# Editing a minibinder against TnpV

The target was the TnpV protein from Bacillota.

Target sequence: MKRKTKKINNHYVVDEIINHDENGYSGEAIELLAKFENYYEDLVSRQEAIIKEMDKLKAENKTNTVKFKQLFANKLNNSANLLILKQFGIH

Starting binder: DDDEEELARIAQQLEQLLQQVRRRAGRHGNDEIIDEITEFIPALRSDNVDDDEFRQIFNFLEYMLSDDYFEAFAQ

Here is the predicted structure of the unmutated complex.
Amino acid sequence: MKRKTKKINNHYVVDEIINHDENGYSGEAIELLAKFENYYEDLVSRQEAIIKEMDKLKAENKTNTVKFKQLFANKLNNSANLLILKQFGIH
Amino acid sequence: DDDEEELARIAQQLEQLLQQVRRRAGRHGNDEIIDEITEFIPALRSDNVDDDEFRQIFNFLEYMLSDDYFEAFAQ
């Protein structure tokens, strides 16, 4: 991955071309930012889906199943990924 | 049995998770319980799992990964 930003005087800047039109700003740095945002939103969406499935199994008294245990492990792994992003200030 | 293979995969996921949590959270207030959970992993892998203990350990890991724990720890 090629870095899109550099630090100047305690601020980050993009010294690549950023285009501007009536729809907004675009460029390679903007595309990379969107990829990070999509990854974060995917983690959030997956967490919500796991919780919903776990809640369904709880309502059915199926928390002692291997399926529930696997969902719980997946939830914890997803939470760890979100924690790592949070430690970088991404939340 | 397919459950034994799945439990072994869950144990491996837990072991990897504990390594990540230890590295990321540093050493503030976590080491004793992480060591206890690490000793639980062999029992999980060998199919000698108490379901209540499994849930208690995973619930505590979930708390350690929560905003409430992070805020208390960062203060």

The structures here were modelled, so every effect on binding is a prediction, not a measurement.

## 1. Y69E

The edit Y69E in the binder was predicted to weaken binding to the target. The binder's Tyr69, on helix 3, had no lasting contact to lose, yet with glutamate there the mutant could not be placed reliably. So the contacts left this unexplained. The starting design remained the template, our name for the best design so far.

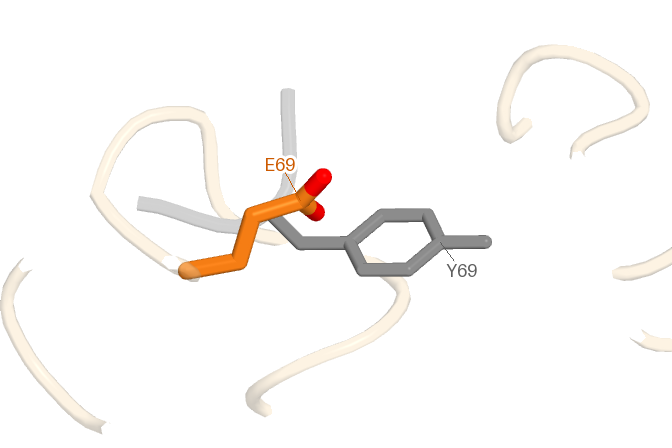
Y69E, with no target residue near enough to draw; close-ups show old side chains in gray, new ones in orange and target residues in blue. Only one of the repeated predictions is pictured each time, with dashes for its possible hydrogen bonds; the text goes by what most predictions agree on, which may be fewer bonds.

## 2. F58M/L61I

For the F58M/L61I mutant, predicted affinity improved greatly. Both positions lie on helix 3, and look at how little their partners changed. Met58 lay against the target's Phe72, Ala73 and Leu76, just as phenylalanine had, and Ile61 met target Leu76, as leucine had. Perhaps flexible methionine and branched isoleucine fitted this hydrophobic patch more closely, though we could not credit either alone. This became the template.

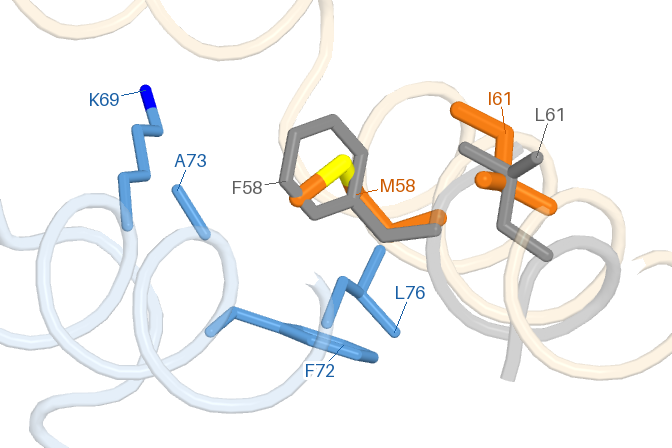
F58M/L61I, with target Lys69, Phe72, Ala73 and Leu76.

## 3. M58Q/E62Y

M58Q/E62Y, compared with the template, produced far looser predicted binding. The binder's Glu62, on helix 3, had formed a salt bridge with target Lys75 and leaned on target Leu76. Tyrosine removed that charge, while glutamine brought a polar amide to Met58's hydrophobic patch. Either could explain why no convincing complex emerged.

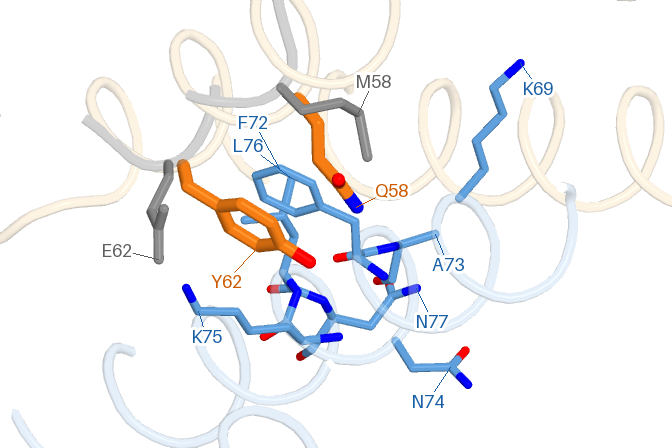
M58Q/E62Y laid onto the template's pose, with target Lys69 and Phe72 through Asn77.

## 4. Y69E

Made on the current template, Y69E was predicted to weaken binding severely. Again the binder's tyrosine had no persistent partner, and again the mutant's placement was uncertain. Possibly another negative charge was unwelcome in this acidic stretch of the binder, but the contacts offered no answer.

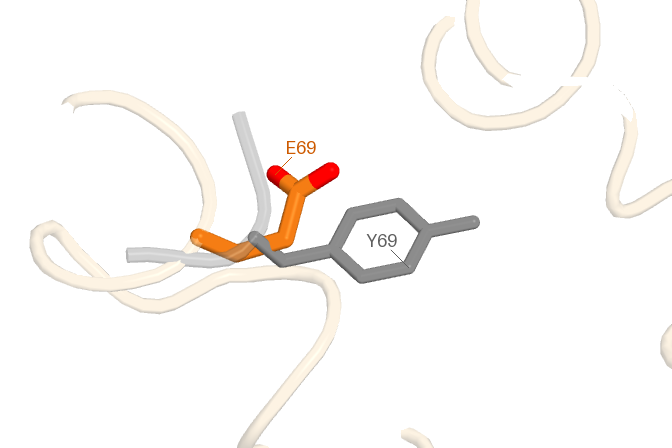
Y69E, with no target residue within drawing distance.

## 5. D51S/F70V

For D51S/F70V, computed affinity declined sharply. On helix 3, Ser51 kept the aspartate's contact with target Asn64. The binder's Phe70 had only grazed target Gln87, and valine found no regular partner. Elsewhere, binder Leu65 came off target Leu76. Losing a negative charge near target Lys69 may have mattered, or losing the ring's bulk; we could not separate them.

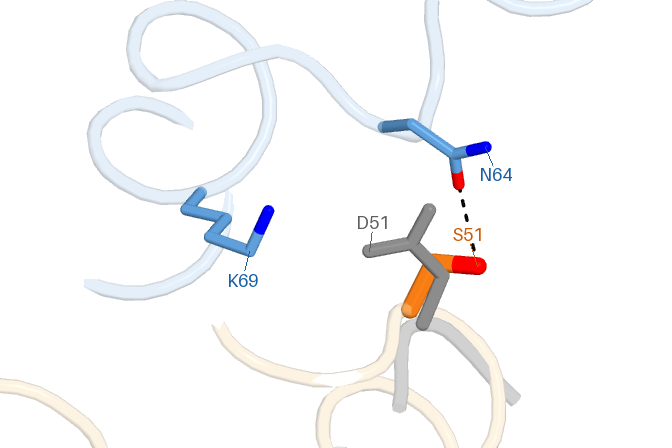
The D51S edit, with target Asn64 and Lys69.

## 6. I61L/E62Q

I61L/E62Q gave much looser predicted binding than the template, with no dependable pose. Position 61, beside target Leu76, simply returned to leucine. Glutamine at 62 kept roughly the glutamate's shape but lacked the charge that paired with target Lys75. That made the salt bridge a suspect, although the return to leucine could also have contributed.

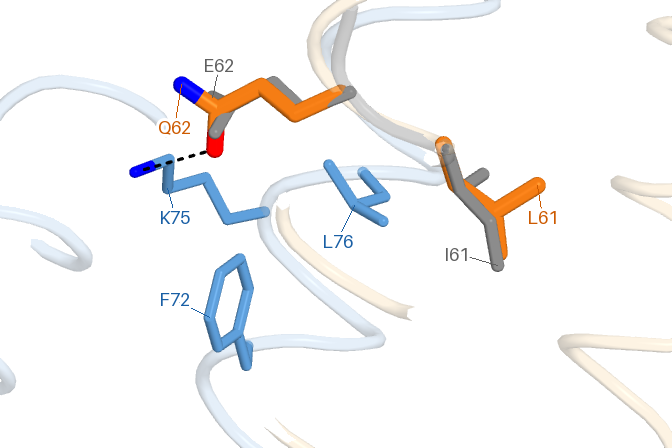
I61L/E62Q, with target Phe72, Lys75 and Leu76.

## 7. E62K

E62K in the binder was predicted to weaken binding greatly. Now we had position 62 by itself. A positive side chain replaced the partner of target Lys75, and the mutant had no reliable placement. Repulsion was plausible, but the simplest inference covering tyrosine, glutamine and lysine was that this position needed its negative charge.

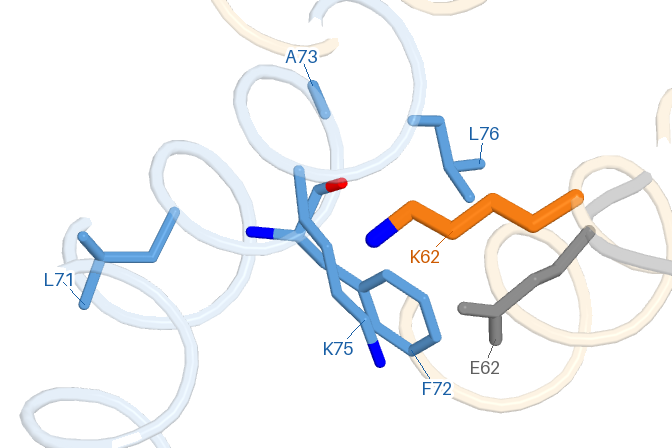
E62K laid onto the template's pose, with target Leu71, Phe72, Ala73, Lys75 and Leu76.

## 8. D3E/D51E

For D3E/D51E, predicted affinity declined. These were conservative edits, each lengthening an acid by one carbon. Glu3, on helix 1, still touched target Val66, and Glu51 still touched target Asn64. The shorter aspartates may have fitted better, but the unchanged contacts gave no clear reason.

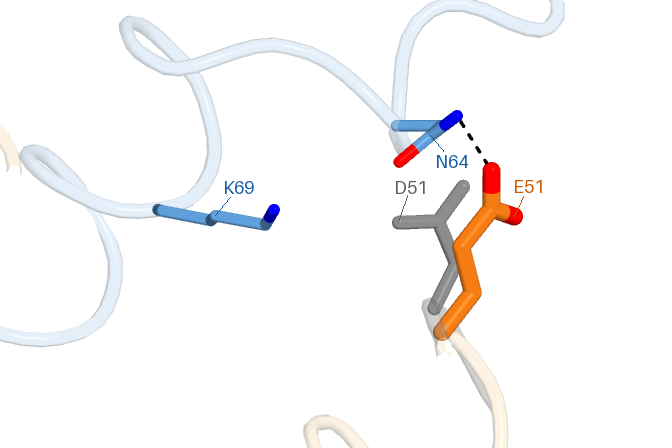
The D51E edit, with target Asn64 and Lys69.

## 9. Q20F

Q20F, set against the template, produced tighter predicted binding. On helix 1, Gln20 had hardly reached target Ala80. Phenylalanine settled onto the target's Ala80, Leu83 and Ile84, and binder Leu17 picked up target Asn77. Notice the match: a broad nonpolar ring over nonpolar side chains, probably burying surface that glutamine had left exposed. We carried Q20F forward.

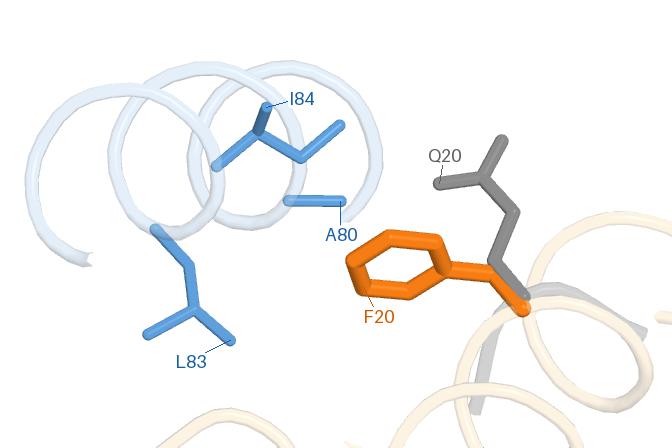
Q20F, with target Ala80, Leu83 and Ile84.

## 10. F73D

F73D in the binder was predicted to leave binding about as it was. The position sits in the loop after helix 3, where neither side chain held on to the target, which probably explains the tolerance. Binder Leu17 lost its contact with target Asn77, at little apparent cost. The template stayed.

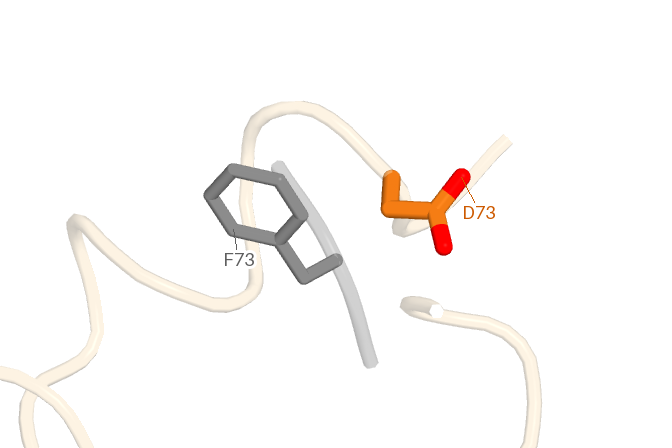
F73D, with the old binder laid onto the new pose and no target residue near enough to draw.

## 11. M58Q

For M58Q alone, predicted affinity fell steeply, and no trustworthy pose was found. Remember that this edit had earlier come paired with E62Y; here it did the damage unaided. Glutamine is about as long as methionine, so the likely problem was polarity against the target's Phe72, Ala73 and Leu76.

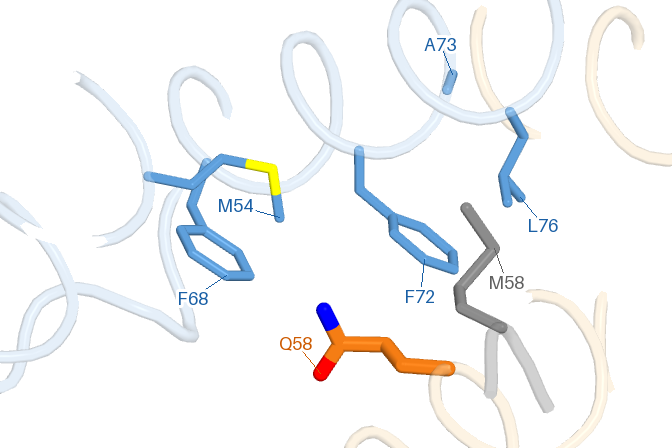
M58Q, with target Met54, Phe68, Phe72, Ala73 and Leu76.

## 12. D68M

D68M produced far tighter predicted binding than the template. Asp68, on helix 3, had no settled partner, whereas methionine reached target Leu83, plausibly extending the hydrophobic cover near binder Phe20.

The rest of the interface shifted too. The binder's Leu14 gained target Ala73, its Glu62 gained target Phe72, and its Met58 traded target Ala73 for Lys69. Meanwhile, binder Arg24 left target Leu83, and binder Phe54 left target Phe72. So the benefit may have included a resettling of both helices. This became the template.

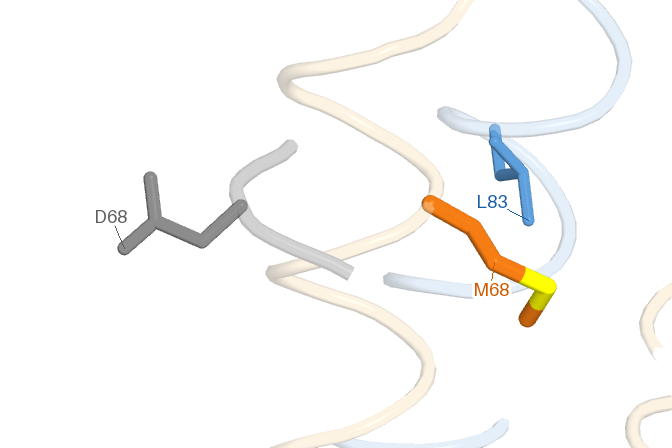
D68M, with the old binder laid onto the new pose, beside target Leu83.

## 13. Y69E/F70R

Y69E/F70R was predicted to weaken binding. In this template, the binder's Tyr69 rested on the target's Leu82, Leu83 and Lys86, with a backbone hydrogen bond to that lysine. Glutamate made a salt bridge to Lys86 but gave up the leucines and the hydrogen bond. Binder Phe70 had brushed the same lysine, while arginine held nothing steadily.

Elsewhere, binder Asp51 gained target Lys69 and binder Ala72 gained target Gln87, but binder Leu14 lost target Ala73. The new salt bridge apparently could not offset the losses, though either edit might have been responsible.

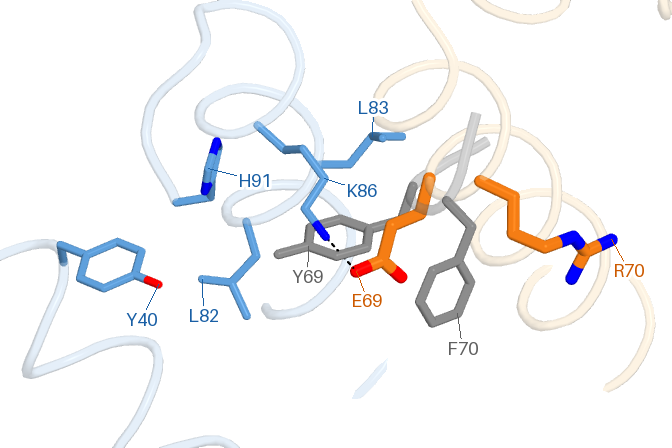
Y69E/F70R, with target Tyr40, Leu82, Leu83, Lys86 and His91.

## 14. L14E/Q75Y

For L14E/Q75Y, computed affinity dropped heavily, and the mutant could not be positioned with confidence. Leu14, on helix 1, had sat against target Ala73, while Gln75, the binder's last residue, had no stable contact. A charge forced against a nonpolar surface was the likelier culprit, but neither edit was tested alone.

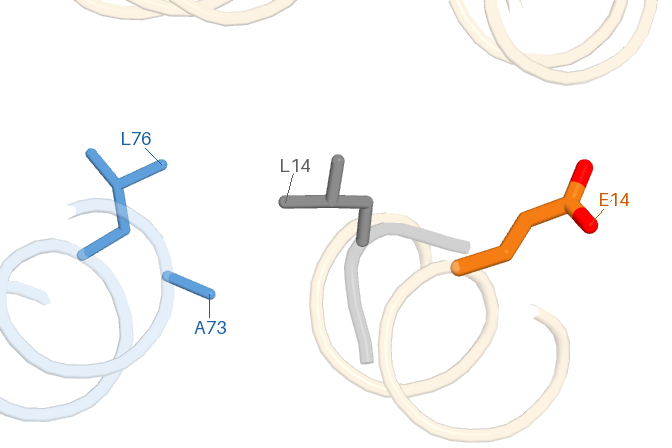
The L14E edit laid onto the template's pose, with target Ala73 and Leu76.

## 15. Q16P/D47G

Q16P/D47G yielded looser predicted binding than the template. Neither position engaged the target, before or after. Yet binder Phe20 slipped off target Ala80 and Ile84, and binder Met58 off target Lys69. Proline may have distorted helix 1 a turn before Phe20, or glycine may have loosened the loop containing position 47.

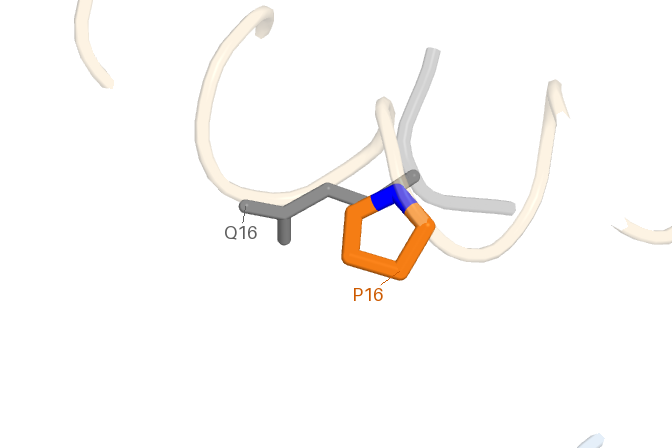
The Q16P edit, with no target residue close enough to draw.

## 16. A72V/F73D

A72V/F73D was predicted to leave binding essentially unchanged. In the binder's terminal loop, Val72 touched target Lys86 as alanine had. Asp73 formed a salt bridge with that lysine, where phenylalanine had only skimmed target Lys86 and Gln87. Binder Tyr69, however, lost target Leu82. The changes may have cancelled, or an exposed salt bridge may have been worth little. We kept the template.

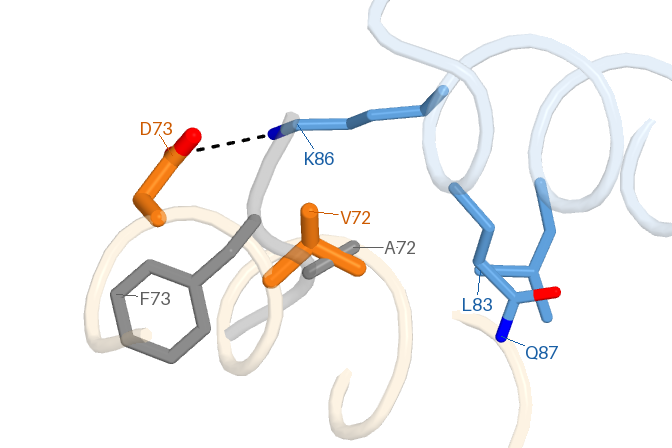
A72V/F73D, with target Leu83, Lys86 and Gln87.

## What this target wants from a binder

The best design was mutant 12, carrying Q20F/F58M/L61I/D68M. It had a confidently modelled interface and was predicted to bind far better than the starting design.

Final binder: DDDEEELARIAQQLEQLLQFVRRRAGRHGNDEIIDEITEFIPALRSDNVDDDEFRQIMNFIEYMLSDMYFEAFAQ

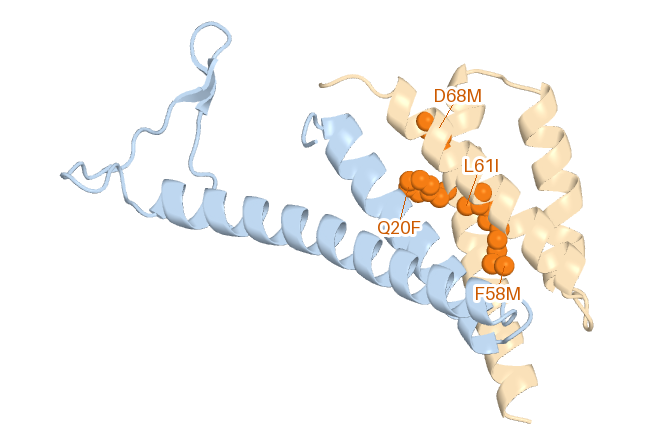
The final complex, with the target in pale blue, the binder in pale orange and side chains that differ from the start as orange spheres.

So, what should we take away? The predictions favored hydrophobic cover along the target's helical face, supplied by binder helices 1 and 3. The binder's Met58, Ile61, Leu65 and Leu17 gathered around target Leu76, with binder Leu14 beside target Ala73. Further along, the clearest single-edit gains came from an aromatic ring at 20 and methionine at 68, both reaching target Leu83, where binder Tyr69 also rested.

Around that core, the predictions favored glutamate at 62, facing target Lys75, and, less certainly, aspartate at 51, facing target Lys69. They argued against a polar side chain at 58, a positive charge at 62 and glutamate at 69. With only paired edits as evidence, they also cautioned against a charge at 14, proline within helix 1 and replacing binder Phe70. The binder's loop positions 72 and 73 tolerated the edits tried, but mutants with new salt bridges to target Lys86 brought no predicted gain.